A histidine on a loop of the target, a translation elongation factor-like protein, is the landmark of this site: the side chains of a 92-residue minibinder crowd around it.

Target: MEEKLIGKVTHYFTNIGVGVIEITEEILKVGDSIHVKGATTDFEQKIESMQIEHENVEEAKAGQTIGLKTEQSVRENDQVYKIVE

Starting binder: SPEERAALAKEQEKRAEAEFKKNPDVTEEQKAVLRKWGGLAASLTLFDWIVPAGLTFLKENPSATAEDLDQALKDFFAELKRAFPGDSSLNQ

Backbone model:
Amino acid sequence: MEEKLIGKVTHYFTNIGVGVIEITEEILKVGDSIHVKGATTDFEQKIESMQIEHENVEEAKAGQTIGLKTEQSVRENDQVYKIVE
Amino acid sequence: SPEERAALAKEQEKRAEAEFKKNPDVTEEQKAVLRKWGGLAASLTLFDWIVPAGLTFLKENPSATAEDLDQALKDFFAELKRAFPGDSSLNQ
Repeated sequence: MEEKLIGKVTHYFTNIGVGVIEITEEILKVGDSIHVKGATTDFEQKIESMQIEHENVEEAKAGQTIGLKTEQSVRENDQVYKIVE
Repeated sequence: SPEERAALAKEQEKRAEAEFKKNPDVTEEQKAVLRKWGGLAASLTLFDWIVPAGLTFLKENPSATAEDLDQALKDFFAELKRAFPGDSSLNQ
């Protein structure tokens, strides 16, 4: 299993379970799997949907910020990796 | 376009009514506040963040007034603007 760093968490809306992720590298697509890692965070999830400017999108590139419903709580500065192979 | 805005408003009302059926303890004054803030959404995706945020607040604060809910949603919008600072859709 190989992982590539793609971004970091910049905010979390606990009331709706949405994480805000700044994409810094690579391309993230709906259907990809990610690994979120931090001091209190270590889980994987599949991207079922994600939003840019509050609209559903199929991909996100470096320089974009996404909203994503996360399966577990996340914290600011948690690292986000894209799972490949 | 006016047609797109009318279609959005119609779908927003349909979704609001579905949520109110699931949440029978929400008062008419609280419903009006949820419709006010939800109606500011430029998309159904944003609408689906705003209304559940308000409903979660009411569940966590059973004695909240409509005024309390209004302030909570105002604060939620401010949080959205801080989290997505380049998103012009949040400025209206």

That histidine is His54, and the binder's Thr45, Leu46, Trp49 and Phe84 are among its neighbours. Nearby, the binder's fourth helix covers target His11, Phe13 and Ile16. All structures and outcomes here are computed, not measured. Each design is compared with its parent, the best design so far.

Problem: How does Thr45→Val/Val51→Met bind compared with the starting binder?

Solution: It is predicted to bind more tightly, and becomes the parent. Like threonine, Val45 rests against target Gln51 and His54, but with a methyl replacing the hydroxyl. Position 51 has no lasting target contact either way, while binder Pro52 now meets target Ile16. Burying a less polar group may help, though neither change is tested alone.

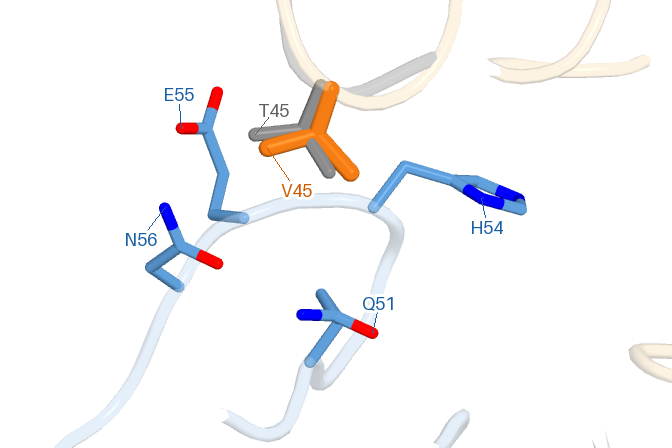
Thr45→Val, with the old side chain gray, the new one orange, and target Gln51, His54, Glu55 and Asn56 blue. Here and below, any dashes link polar atoms that lie close in one sampled model; only those that persist from model to model count as bonds in the text.

Problem: Might Val45→Ile/Ala53→Gly bind more poorly?

Solution: Yes, much poorer binding is expected. Ile45 extends its reach to target Glu55 and Asn56, but binder Trp49 loses target Gln51, and Pro52 loses target Ile16. Binder position 53 only grazes the target, before and after. Extra bulk may displace the third helix, or glycine may loosen it.

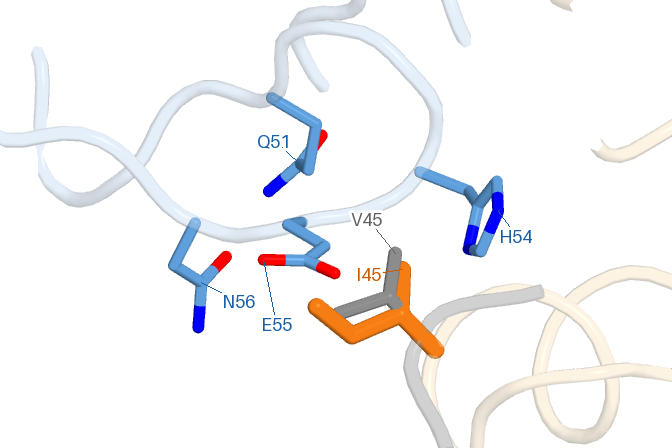
Val45→Ile beside target Gln51, His54, Glu55 and Asn56.

Problem: Glu3→Ala and the parent bind about equally. True or false?

Solution: True, as modelled. Neither side chain at this first-helix position engages the target, and the parent stays.

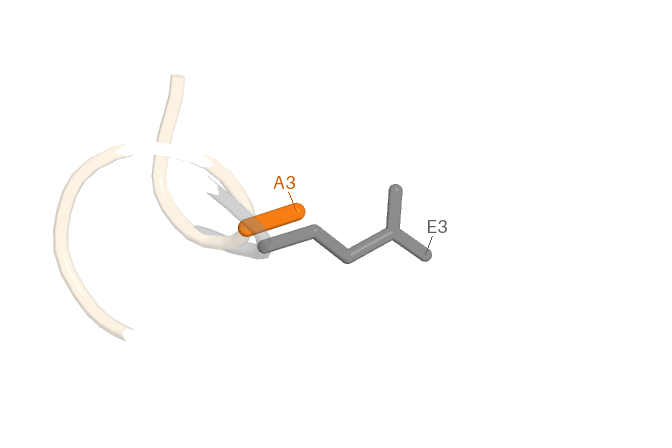
Glu3→Ala, with no target residue near enough to draw.

Problem: Is Val45→Tyr/Ala83→Tyr harmful or helpful?

Solution: Very harmful, the prediction suggests. Tyr45 trades target Gln51 and His54 for Asn56, while Tyr83, on the fourth helix, keeps target His11 but loses Phe13. Binder Phe84 gains contacts, yet Trp49 leaves target Gln51 and His54. One or both rings seem too large for the fit.

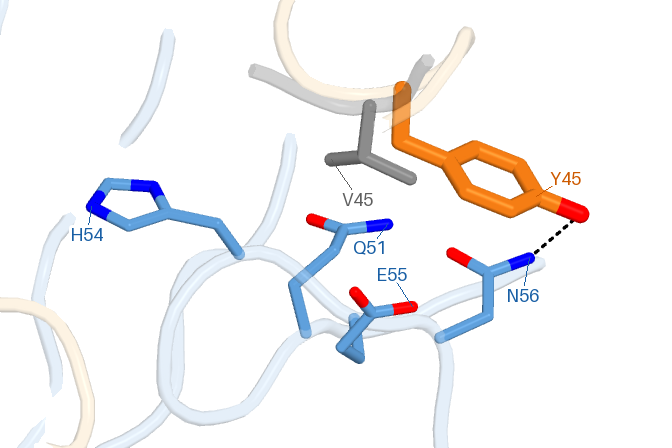
Val45→Tyr with target Gln51, His54, Glu55 and Asn56.

Problem: How does Val45→Thr/Leu46→Arg compare with the parent?

Solution: Its computed binding is far weaker. Arg46, on the third helix, keeps target His54 and forms a salt bridge with Glu55. However, Thr45 hardly reaches that histidine, and binder Ser43 loses its hydrogen bond to the histidine's backbone. The new charge pair apparently cannot repay the disruption.

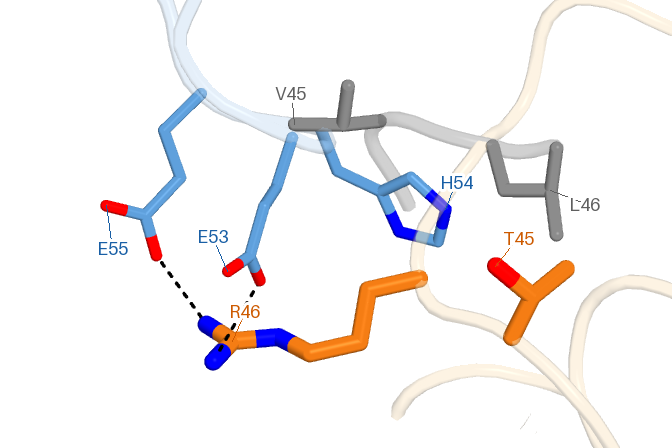
Val45→Thr/Leu46→Arg near target Glu53, His54 and Glu55, with the parent laid onto the new pose.

Problem: Should we expect Phe84→Val to weaken binding?

Solution: Yes, the predicted loss is large. From a binder loop, Phe84 nestles among target Phe13, Val20, His54 and Thr65. Valine holds on to none of them. It is hydrophobic too, but probably too short to fill this space.

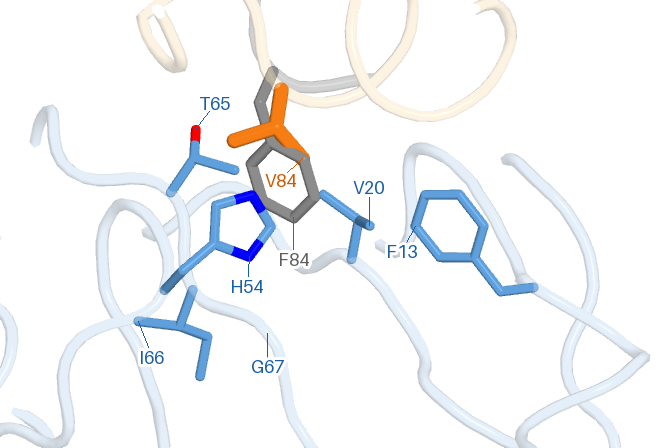
Phe84→Val facing target Phe13, Val20, His54 and Thr65.

Problem: Pro52→Gln leaves binding about the same. True or false?

Solution: False; it is predicted to bind better, and becomes the new parent. Both residues lie against target Ile16, so the contacts don't explain the gain. Glutamine may steady the third helix by supplying the backbone hydrogen bond that proline cannot donate.

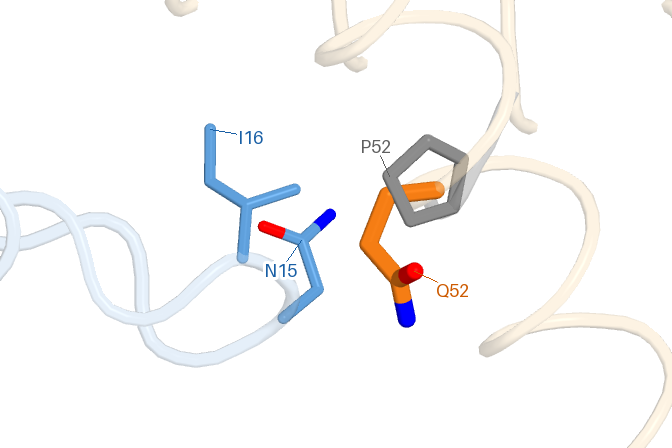
Pro52→Gln beside target Asn15 and Ile16.

Problem: Does Ala42→Ser/Ser88→Lys help or harm?

Solution: Neither, by prediction, so it isn't kept. Both positions are in binder loops. Residue 42 just brushes target Glu55 in either form, and residue 88 finds no stable partner on the target.

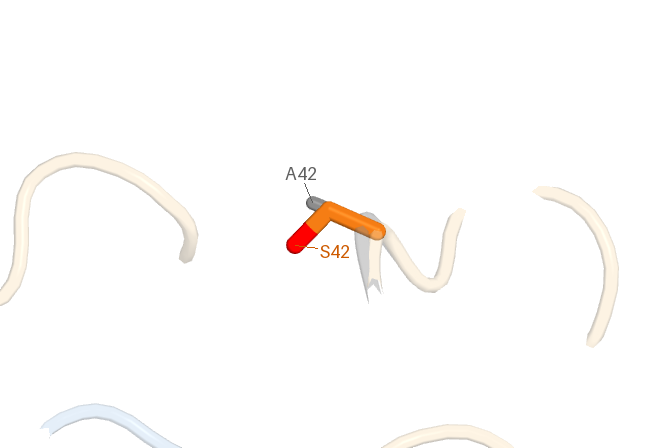
Ala42→Ser, with no target residue within drawing range.

Problem: How does Ala53→Leu/Ala83→Lys bind relative to the parent?

Solution: It is predicted to bind far more weakly. In the parent, Ala53 skims target Asn15 and Ile16, and Ala83 sits against target His11 and Phe13. Larger side chains may not fit, but this design cannot be placed reliably on the target, so its contacts are unknown.

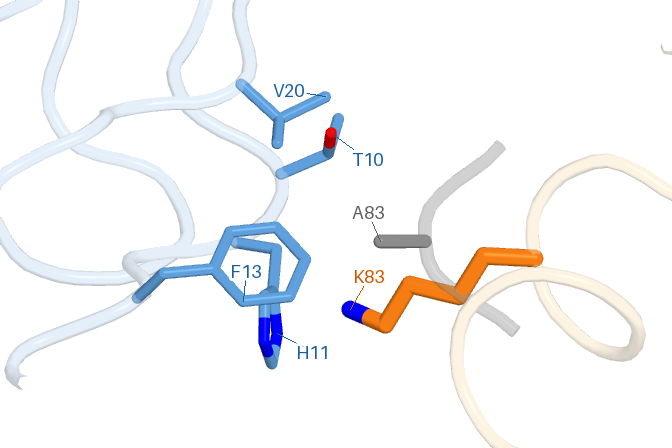
Ala83→Lys laid onto the parent's pose, near target His11, Phe13 and Val20.

Problem: Might Val45→Thr/Leu46→Ala be a poorer binder?

Solution: Yes, it is expected to be much poorer. Thr45 keeps target Gln51 but lets go of His54, which Ala46 still touches with a smaller side chain. Thinner hydrophobic cover around the histidine is a plausible cause, though the two changes can't be separated.

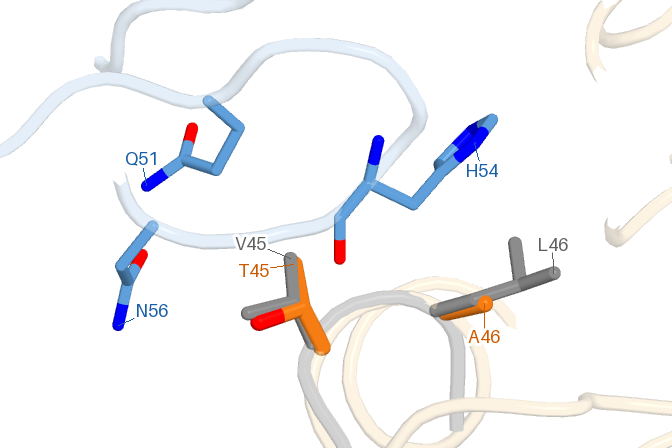
Val45→Thr/Leu46→Ala with target Gln51, His54 and Asn56.

Problem: Ser43→Lys/Ala83→Leu binds about as well as the parent. True or false?

Solution: False; modelled binding is far worse. In its loop, Lys43 hydrogen-bonds to the backbone of target Glu53 instead of His54 and adds a salt bridge to Glu55. Leu83 retains alanine's partners, but binder Phe84 loses target Val20, and Trp49 loses target Gln51. Either larger residue could be nudging its neighbours out of place.

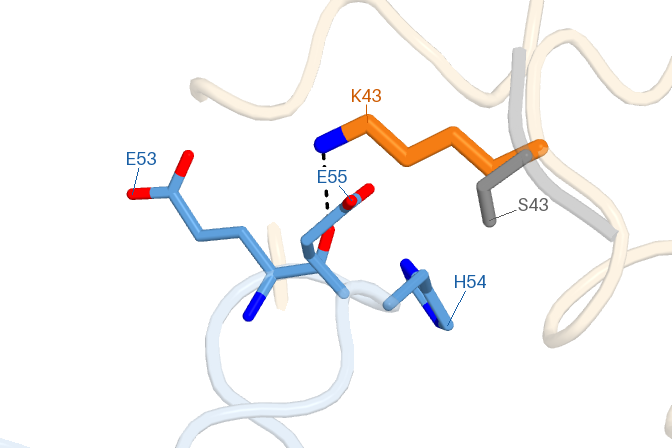
Ser43→Lys beside target Glu53, His54 and Glu55.

Problem: Is Lys22→Ala harmful or helpful?

Solution: Neither, according to the prediction. This first-helix position makes no lasting target contact with either residue, and lysine stays.

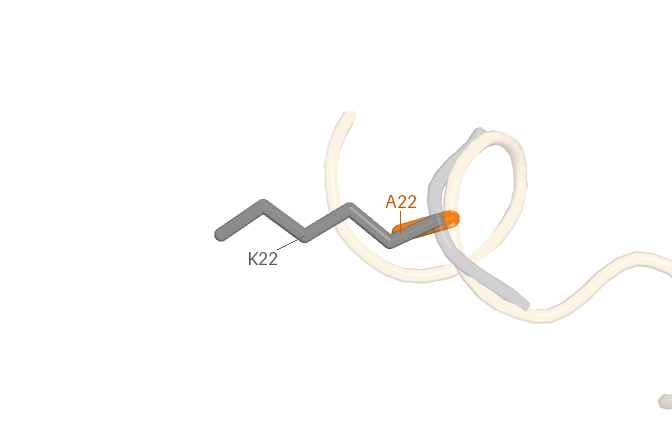
Lys22→Ala, with no target residue close enough to show.

Problem: How does Leu46→Val/Phe76→Leu measure up to the parent?

Solution: Predicted binding is much weaker. The parent's Leu46 touches target His54, while its Phe76 spans target Phe13, Asn15 and Ile16. Shrinking both may loosen both sides of the interface, but the new complex is too uncertain to read contacts from.

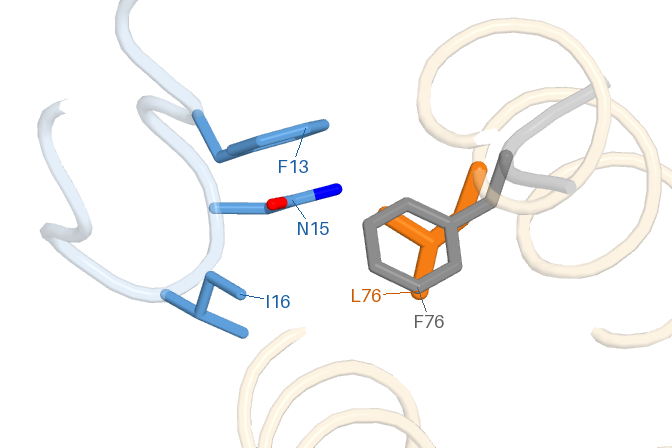
Phe76→Leu with target Phe13, Asn15 and Ile16.

Problem: Might Glu79→Val bind less well?

Solution: Yes, weaker binding is expected. On the fourth helix, valine still leans on target His11 and Phe13, but cannot make glutamate's hydrogen bond to His11. That missing bond is the likely cost.

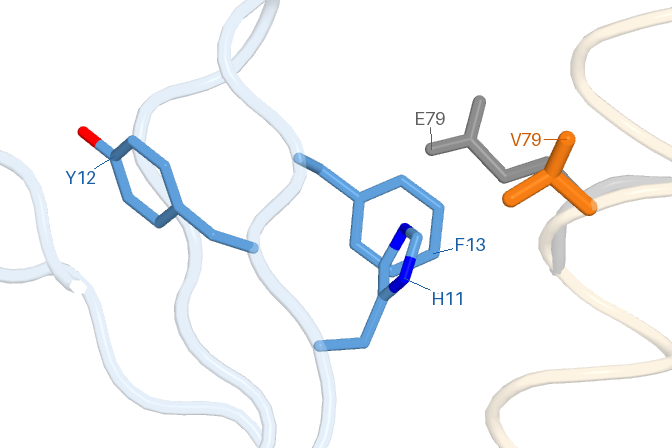
Glu79→Val near target His11, Tyr12 and Phe13.

Problem: Glu3→Ala, now on the parent carrying Gln52, makes little difference. True or false?

Solution: True; computed binding is about equal. Position 3 again sits out of the interface, and the change is dropped.

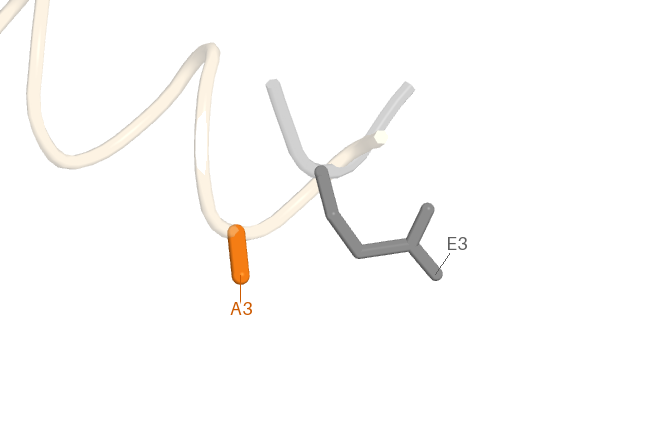
Glu3→Ala, with no target residue in drawing range.

Problem: Does Ala53→Gly/Ser89→Arg help or harm?

Solution: It is predicted to harm. Binder loop residue Ser89 scarcely reaches the target, whereas arginine bonds to the backbone of target Glu53 and forms a salt bridge with Glu55. Gly53 stays as peripheral as alanine, so the contacts don't account for the loss. Glycine may weaken the helix, or pinning down a flexible arginine may cost more than it returns.

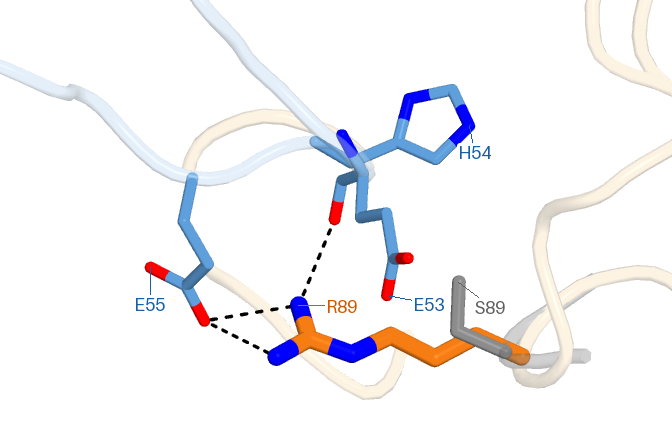
Ser89→Arg beside target Glu53, His54 and Glu55.

The best design carries Thr45→Val/Val51→Met/Pro52→Gln. It is predicted to bind far better than the start, with a confidently modelled interface.

Final binder: SPEERAALAKEQEKRAEAEFKKNPDVTEEQKAVLRKWGGLAASLVLFDWIMQAGLTFLKENPSATAEDLDQALKDFFAELKRAFPGDSSLNQ

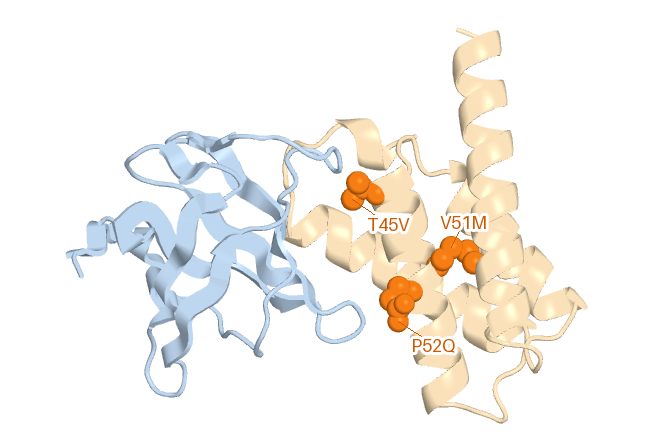
The final complex, with the target pale blue, the binder pale orange and side chains that differ from the start as orange spheres.

So what does this target want? The predictions favor snug hydrophobic cover around its His54, supplied by binder Val45, Leu46 and Trp49, with Ser43 bonding to the histidine's backbone. They favor a large aromatic at binder position 84, reaching target Phe13 and Val20, and a hydrogen-bonding glutamate at 79 for target His11. Beside target Ile16, they prefer glutamine to proline at binder position 52. The best design also keeps Phe76 and a small Ala83 against target Phe13.

The remaining cautions come from paired changes, so they are less certain. The predictions disfavor extra bulk at binder positions 45 and 83, smaller side chains at 46 and 76, and glycine at 53 in the third helix. Nor do they reward added contacts as such: every design that gains a salt bridge to target Glu55 is predicted to bind worse than its parent.